Engineer: How does a nanobody grip a site that mixes charged side chains, small hydrophobic patches and exposed backbone? The target is a phosphohydrolase from Bradyrhizobium retamae, possibly just one domain of it.

Target sequence: MYDGRMVDVLNLQPEDVRPHNFIHSICNLNRYTGHLPFPISVGLHSLRMAERVPPHLRQAALIHDWSEACFNDIASPIKATLGNYKKHEKAAGRVIFDAMHVPYELLAEIKQYDVKIRQDERIATWGYENWKSDKWTHDGDAQPIGITFVEQHWRDVRAEYTDYFVRYFPEQDLITWRT

Starting nanobody: QVQLQESGGGLVMTGGSLRLSCAVSGRTDDIYYVAWFRQAPGKEREFVSGMRWDTGFTYSADSVKDRFTISRDKTKNTVYLQMNSLKPEDTAVYYCAAIAEGQRFRLTRPESYNYWGQGTQVTVSS

The two are predicted to dock like this:
């Protein structure tokens, strides 16, 4: 982890859920296995989702992909073929949500926004005319939300994410980032 | 060292407004957050509103978020708390406080704050 702790990701404990480790990791973890014309991190994705979901979903949106700090960002078609992977990721996700005091059941409501935002990401990177290519998605008729993604330095994404995290998790421990 | 000095407290009628000032001096590059706390007689200090020093990002307690606004004048190193629609329950000593860089913190917890002003009294009369 970023703070130098050794963590068993297959047996995640509540005390392993330290926000600075997850925030740093997801802001350095690029979506689509790094194939985008410019990087969109898991952190940037989650941050922009949290800005667009209803108020009761904002906490869940912000942390919905924190398990990827443990298990990486794996494309949905590939993940579906990995039997135990999804089970382990889900188990870690429950530990994370419980430690953050966010109902795990909210993930089901998040999924619809996740699918829509993938369209916004494709538009920002491959252009509006190319985002509907059937070769790139199994998302059906999902329409974009209207989020504009632009290239941002990961330190700026981490700073912005951290500011929103303080707003929605004011009772959680953080660290000051090094300058 | 960082020094904080509050001013602008006083007596005001219910529904009135006040603007508190916090003059920030010393090693201002050491500051991560500045916040206002208040303490009513017989109660613990409670978080009112805070600002990220370098970005200007703000967060306010639910009880005041529609009435109080934190702001900063970078040219004067002064933090303000604009208090509108004041109520008798807003009567308290108001403190300016700061979190230094290089530590763990919780924004709403007084124990996370390294530097404190002396406080300014706000009294809201019926």
């Amino acid at each position: 982890m970023y703070d130098g702790r050794m963590v068993d990701v297959l047996n995640l404990q509540p005390e392993d859920v330290r926000p600075h480790n997850f925030i740093h990791s997801i802001c350095n973890l690029n979506r689509y296995t790094g194939h985008l014309p410019f990087p969109i991190s898991v952190g940037l994705h989650s941050l922009r989702m949290a800005e667009r979901v209803p108020p009761h979903l904002r906490q869940a949106a912000l942390i919905h992909d924190w398990s990827e700090a443990c298990f990486n960002d794996i494309a949905s078609p590939i993940k579906a073929t990995l039997g135990n992977y999804k089970k382990h990721e889900k188990a870690a996700g429950r530990v994370i949500f419980d430690a953050m005091h966010v109902p795990y059941e909210l993930l089901a409501e998040i999924k619809q926004y996740d699918v829509k935002i993938r369209q916004d990401e494709r538009i920002a990177t491959w252009g509006y005319e190319n985002w509907k290519s059937d070769k790139w998605t199994h998302d059906g008729d999902a329409q974009p939300i209207g989020i504009t993604f632009v290239e941002q330095h990961w330190r700026d994404v981490r700073a912005e994410y951290t500011d929103y995290f303080v707003r929605y998790f004011p009772e959680q421990d953080l660290i000051t980032w090094r300058t | 060292q960082v020094q904080l000095q509050e001013s602008g407290g006083g007596l005001v009628m219910t529904g009135g407004s006040l603007r508190l000032s916090c003059a920030v001096s010393g090693r201002t590059d050491d500051i991560y957050y500045v916040a206002w706390f208040r303490q009513a007689p017989g109660k613990e200090r409670e978080f009112v509103s805070g600002m990220r020093w370098d970005t200007g990002f703000t967060y306010s307690a639910d009880s005041v978020k529609d009435r109080f606004t934190i702001s900063r004048d970078k040219t004067k190193n002064t933090v303000y708390l604009q208090m509108n629609s004041l109520k008798p329950e807003d009567t308290a000593v108001y403190y300016c406080a700061a979190i230094a860089e290089g530590q763990r913190f919780r924004l709403t917890r007084p124990e996370s704050y390294n530097y404190w002003g002396q406080g300014t009294q706000v009294t809201v009369s019926s």

Analyst: All structures and binding effects here are predicted, not measured. Numbering is sequential along each chain, not by an antibody scheme. The nanobody's CDR2 lies against a target helix bearing Asp163 and Arg167, while CDR3 follows the target's Leu174–Thr176 strand and the acidic loop before it.

Engineer: What does Ile99→Val + Glu101→Arg do in CDR3?

Analyst: It is predicted to strengthen binding, so both mutations are carried forward. Neither residue at 99 makes steady contact. Glu101 only grazes the target's Thr176, whereas arginine hydrogen-bonds to the Trp177 backbone and rests against Arg178. That suggests arginine's reach helps, though the mutations are not tested separately.

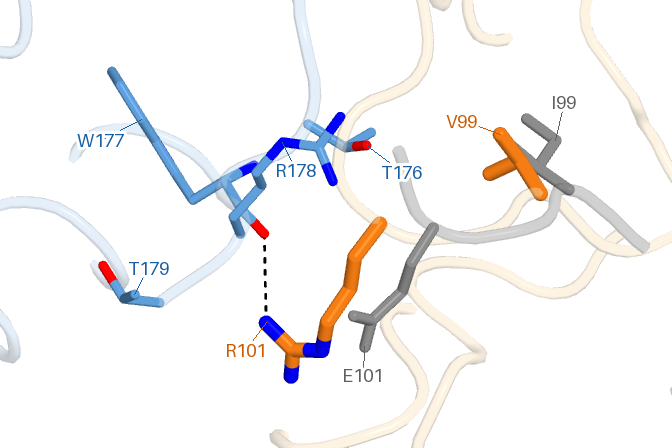
Ile99→Val + Glu101→Arg near target Thr176, Trp177 and Arg178, with old side chains gray, new ones orange and target residues blue. Each close-up shows one of several predicted models, with close polar atoms joined by dashes; the text goes by what most predictions agree on, which may be fewer bonds.

Engineer: And Gly102→Ser, next door?

Analyst: This mutant ranks far worse than the best design so far. Glycine's backbone hydrogen-bonds to the target's Thr176, and with serine no reliable bound arrangement emerges. A side chain might crowd the strand, but that is a guess.

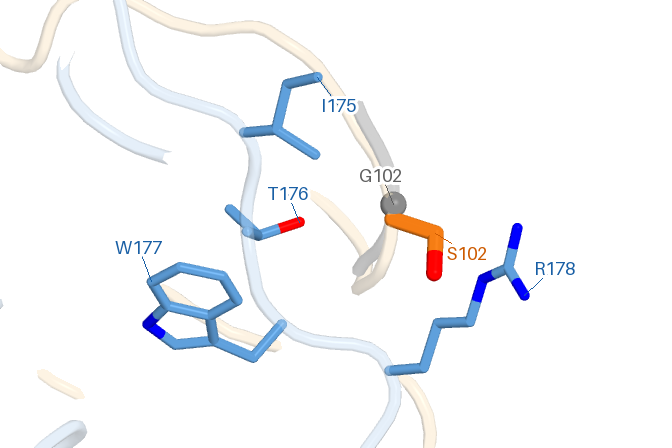
Gly102→Ser beside target Ile175, Thr176 and Trp177.

Engineer: What about Arg52→Ile in CDR2?

Analyst: It is predicted to be tolerated, without a gain, so arginine stays. Isoleucine gives up the salt bridge to the target's Asp163 but still lies against that residue. The nanobody's Thr55 loses its hydrogen bond to Asp163 and Tyr32 gains one, which may compensate.

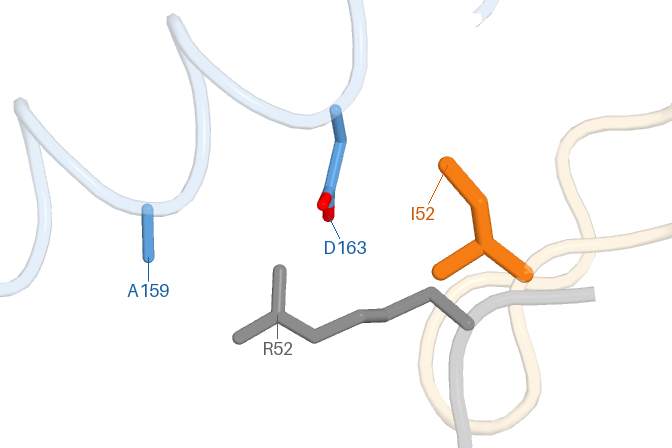
Arg52→Ile near target Ala159 and Asp163.

Engineer: How does Tyr32→Asn fare in CDR1?

Analyst: Predicted affinity is much lower. Tyrosine spans the target's Thr176 and Trp177, while asparagine touches only Thr176. The nanobody's Arg101 also loses its bond to the Trp177 backbone. Asparagine is probably too short for this spot.

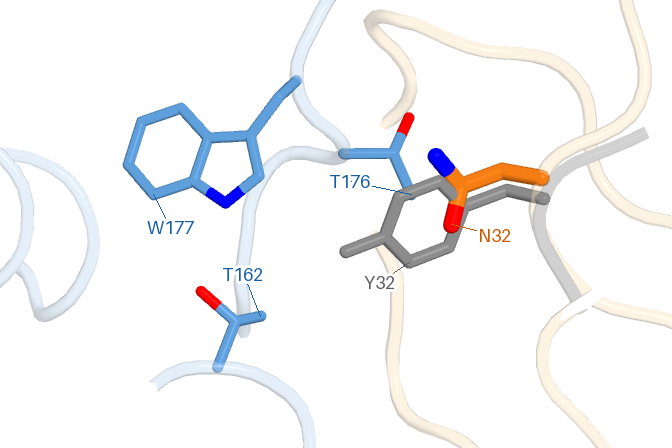
Tyr32→Asn near target Thr162, Thr176 and Trp177.

Engineer: And Thr58→Ser + Gly102→Val?

Analyst: The pair is predicted to be very damaging. Both original residues bond through their backbones, Thr58 to the target's Arg167 and Gly102 to Thr176, and the mutant has no dependable docked structure. Branched valine could distort the loop, but the blame cannot be assigned to either mutation.

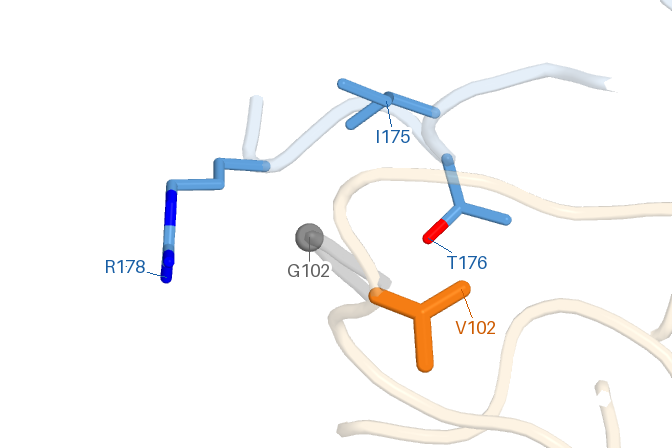
Gly102→Val, laid onto the earlier design's pose, beside target Ile175, Thr176 and Arg178.

Engineer: What happens with Tyr59→Trp + Arg101→Leu?

Analyst: It ranks worse. Tryptophan keeps tyrosine's contact with the target's Arg167 but loses Pro170. Leucine cannot hydrogen-bond through its side chain as arginine does to Trp177, and it merely brushes Thr176 through Arg178. Either loss could be responsible.

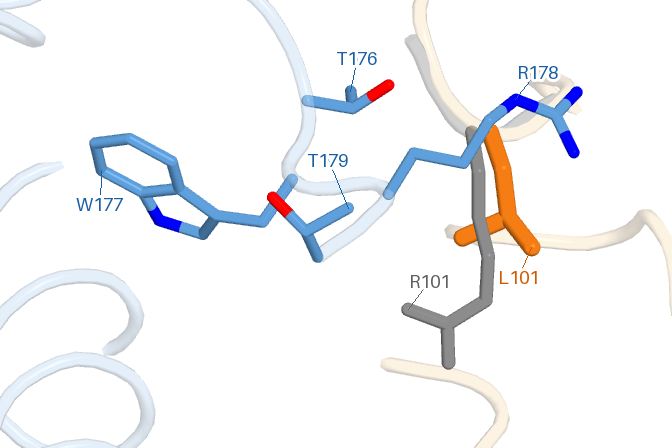
Arg101→Leu near target Thr176, Trp177 and Arg178.

Engineer: And Arg52→Lys + Ala100→Asn?

Analyst: Together they are predicted to weaken binding. Lysine keeps the salt bridge to the target's Asp163 without arginine's close packing, and residue 100 keeps its backbone bond to Thr176. Elsewhere, the nanobody's Tyr32 and Arg101 let go of Trp177, and Tyr33 leaves Val166. Preserving the charge does not protect this pair, whichever mutation is at fault.

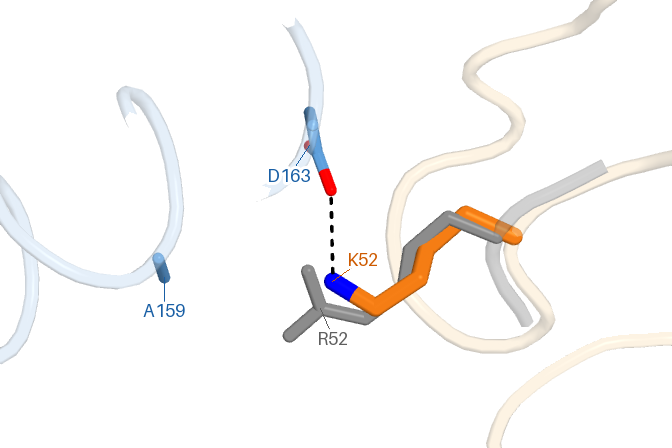
Arg52→Lys near target Ala159 and Asp163.

Engineer: What does Thr55→Gln do in CDR2?

Analyst: Predicted affinity is higher, and this becomes the best design so far. Threonine hydrogen-bonds to the target's Asp163, while glutamine has no lasting partner. Contacts with Pro170 and the nanobody Thr108's bond to Glu171 disappear too. These changes don't explain the gain, but they suggest threonine's bond is dispensable.

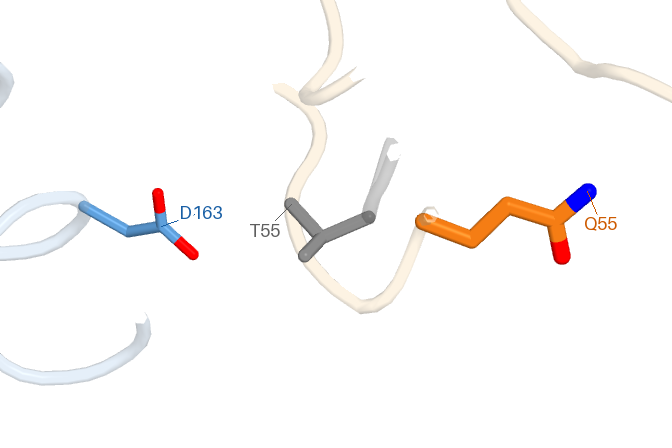
Thr55→Gln near target Asp163.

Engineer: And Phe105→Asn in CDR3?

Analyst: It is predicted to weaken binding severely. Phenylalanine lies across the target's Val166 and Thr176 while its backbone pairs with Leu174. With asparagine, the complex cannot be modelled convincingly. A small polar side chain is presumably a poor cover for that largely nonpolar surface between helix and strand.

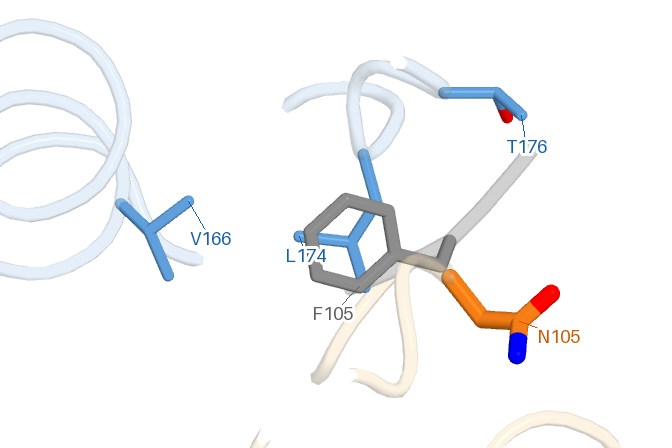
Phe105→Asn among target Val166, Leu174 and Thr176.

Engineer: How about Tyr33→Val in CDR1?

Analyst: This one ranks worse. Tyrosine hydrogen-bonds to the target's Asp163 in the best design so far, and valine makes no consistent contact. The nanobody gains packing on Pro170 but loses contacts with Trp177 and the bond from Ala100 to Thr176. Tyrosine may therefore help position its neighbors.

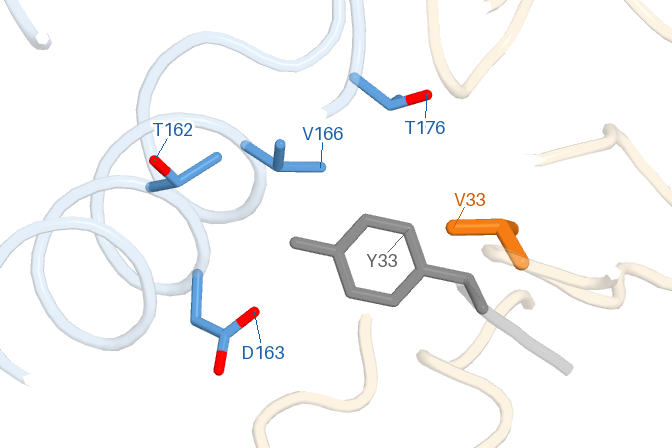
Tyr33→Val near target Asp163, Val166 and Thr176.

Engineer: What does Gly102→Ser do now that Gln55 is present?

Analyst: Predicted affinity is essentially unchanged, and glycine stays. Serine keeps glycine's backbone bonds to the target's Thr176. The contacts don't reveal why the same mutation fares so differently here, but simple crowding cannot be the whole story, and glycine is not strictly required.

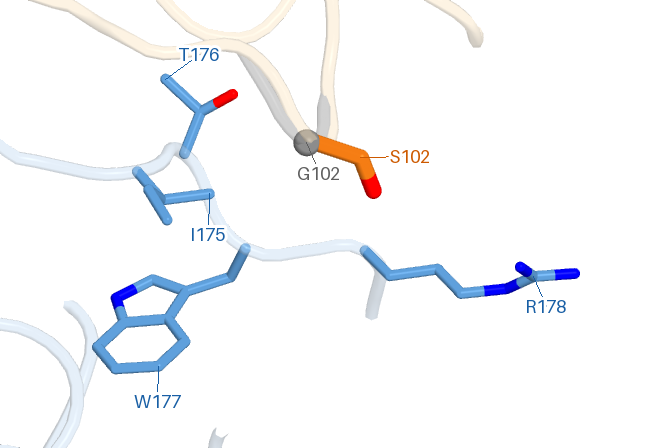
Gly102→Ser in the Gln55 design, beside target Ile175, Thr176 and Trp177.

Engineer: And Phe105→Glu?

Analyst: The mutant ranks far worse. Phenylalanine's contacts with the target's Val166, Leu174 and Thr176 give way to no credible bound model. As with asparagine, losing the hydrophobic ring is the likely cause, and a negative charge near the target's Asp173 could add to the cost.

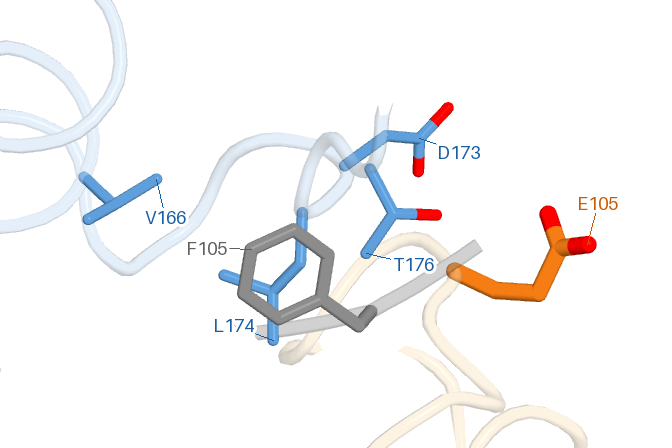
Phe105→Glu among target Val166, Asp173, Leu174 and Thr176.

Engineer: What about Tyr32→Arg?

Analyst: It is predicted to be advantageous and is carried forward. Arginine still rests on the target's Thr176, but trades tyrosine's packing on Trp177 for hydrogen bonds to the backbone of Trp177 and Arg178. The nanobody's Arg101 gives up its own bond to Trp177, and Phe105 loses touch with Val166. Alongside the asparagine result, this suggests that position 32 needs reach more than a ring.

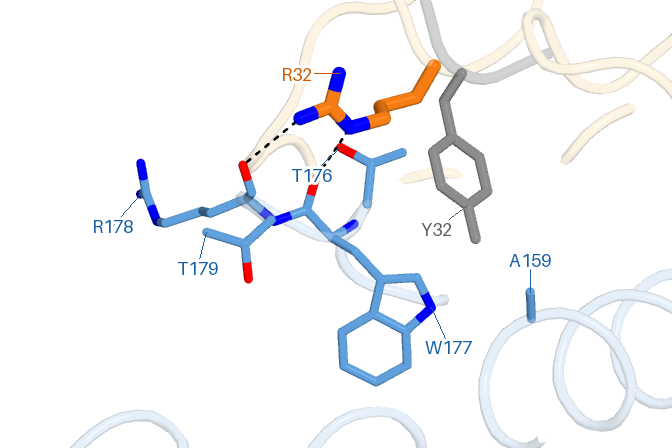
Tyr32→Arg near target Thr176, Trp177 and Arg178.

Engineer: And Arg52→Asn?

Analyst: Predicted affinity is far lower. The salt bridge to the target's Asp163 becomes a hydrogen bond with some packing, and the nanobody's Phe105 regains Val166. Lost charge alone is an incomplete explanation, since isoleucine is tolerated in an earlier design. Arginine and isoleucine both offer more hydrocarbon surface than asparagine, which may matter, but the contacts don't settle it.

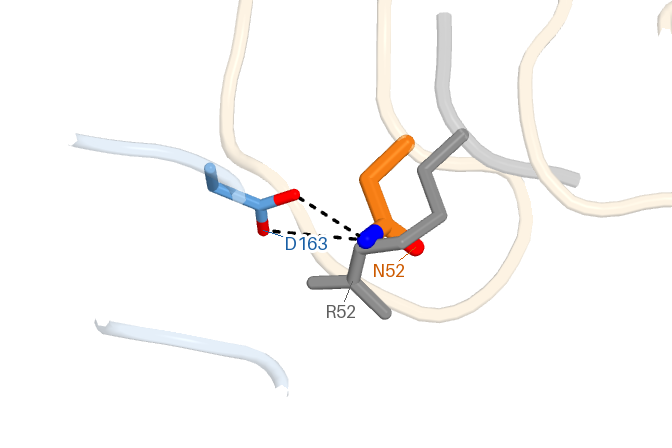
Arg52→Asn beside target Asp163.

Engineer: What does Phe57→Arg do in CDR2?

Analyst: It is predicted to weaken binding. Phenylalanine lies along the target's Asp163, Val166 and Arg167. Arginine touches Asp163 and Tyr164 instead, with a backbone hydrogen bond to Asp163. The nanobody's Tyr59 picks up contacts with Asp163 and Val166, but Thr58 loses its backbone bond to Arg167. A neutral ring probably suits this face better than a positive charge beside Arg167.

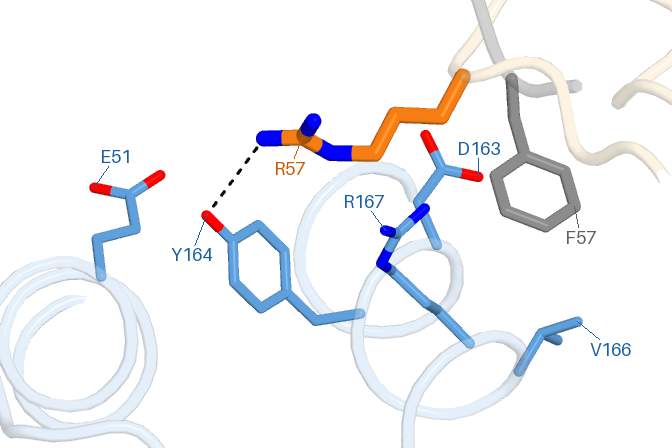
Phe57→Arg near target Asp163, Tyr164, Val166 and Arg167.

Engineer: Which design comes out on top?

Analyst: The one carrying Tyr32→Arg + Thr55→Gln + Ile99→Val + Glu101→Arg. It ranks far better than the start, and its interface is predicted with confidence.

Final nanobody: QVQLQESGGGLVMTGGSLRLSCAVSGRTDDIRYVAWFRQAPGKEREFVSGMRWDQGFTYSADSVKDRFTISRDKTKNTVYLQMNSLKPEDTAVYYCAAVARGQRFRLTRPESYNYWGQGTQVTVSS

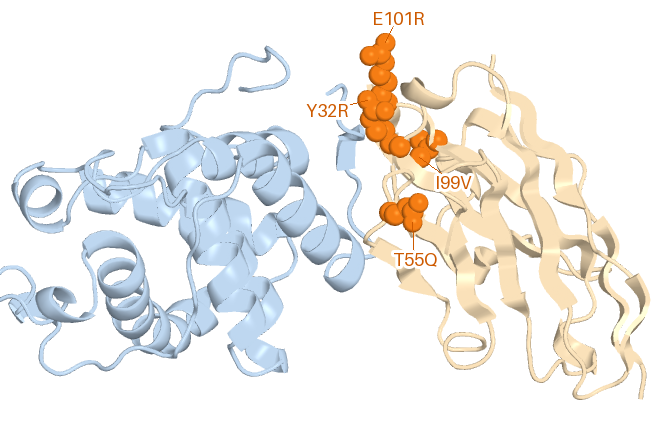
The whole final complex, with the target pale blue, the nanobody pale orange and side chains that differ from the start as orange spheres.

Engineer: So what does this target want from a binder?

Analyst: The predictions favor a CDR3 that pairs with the target's strand, using the backbones of Ala100, Gly102 and Gln103 at Thr176 and that of Phe105 at Leu174. They favor a hydrophobic ring at binder position 105 and long hydrogen-bond donors toward Trp177 and Arg178, with clearer evidence for Arg32 than for Arg101. The nanobody's Arg104 and Arg106 complement the acidic Glu171–Asp173 loop, and Leu107 covers Val166, though none of these is varied.

Along the helix, they favor aromatic Phe57, with Tyr33 nearby, and arginine at 52 facing Asp163, where isoleucine also appears acceptable. Glutamine is preferred to threonine at 55 for reasons that remain unclear. The changes predicted to be worth avoiding are asparagine or glutamate at 105, asparagine at 32 or 52, valine at 33 and arginine at 57. Glycine remains the safer choice at 102, since serine's predicted effect is inconsistent.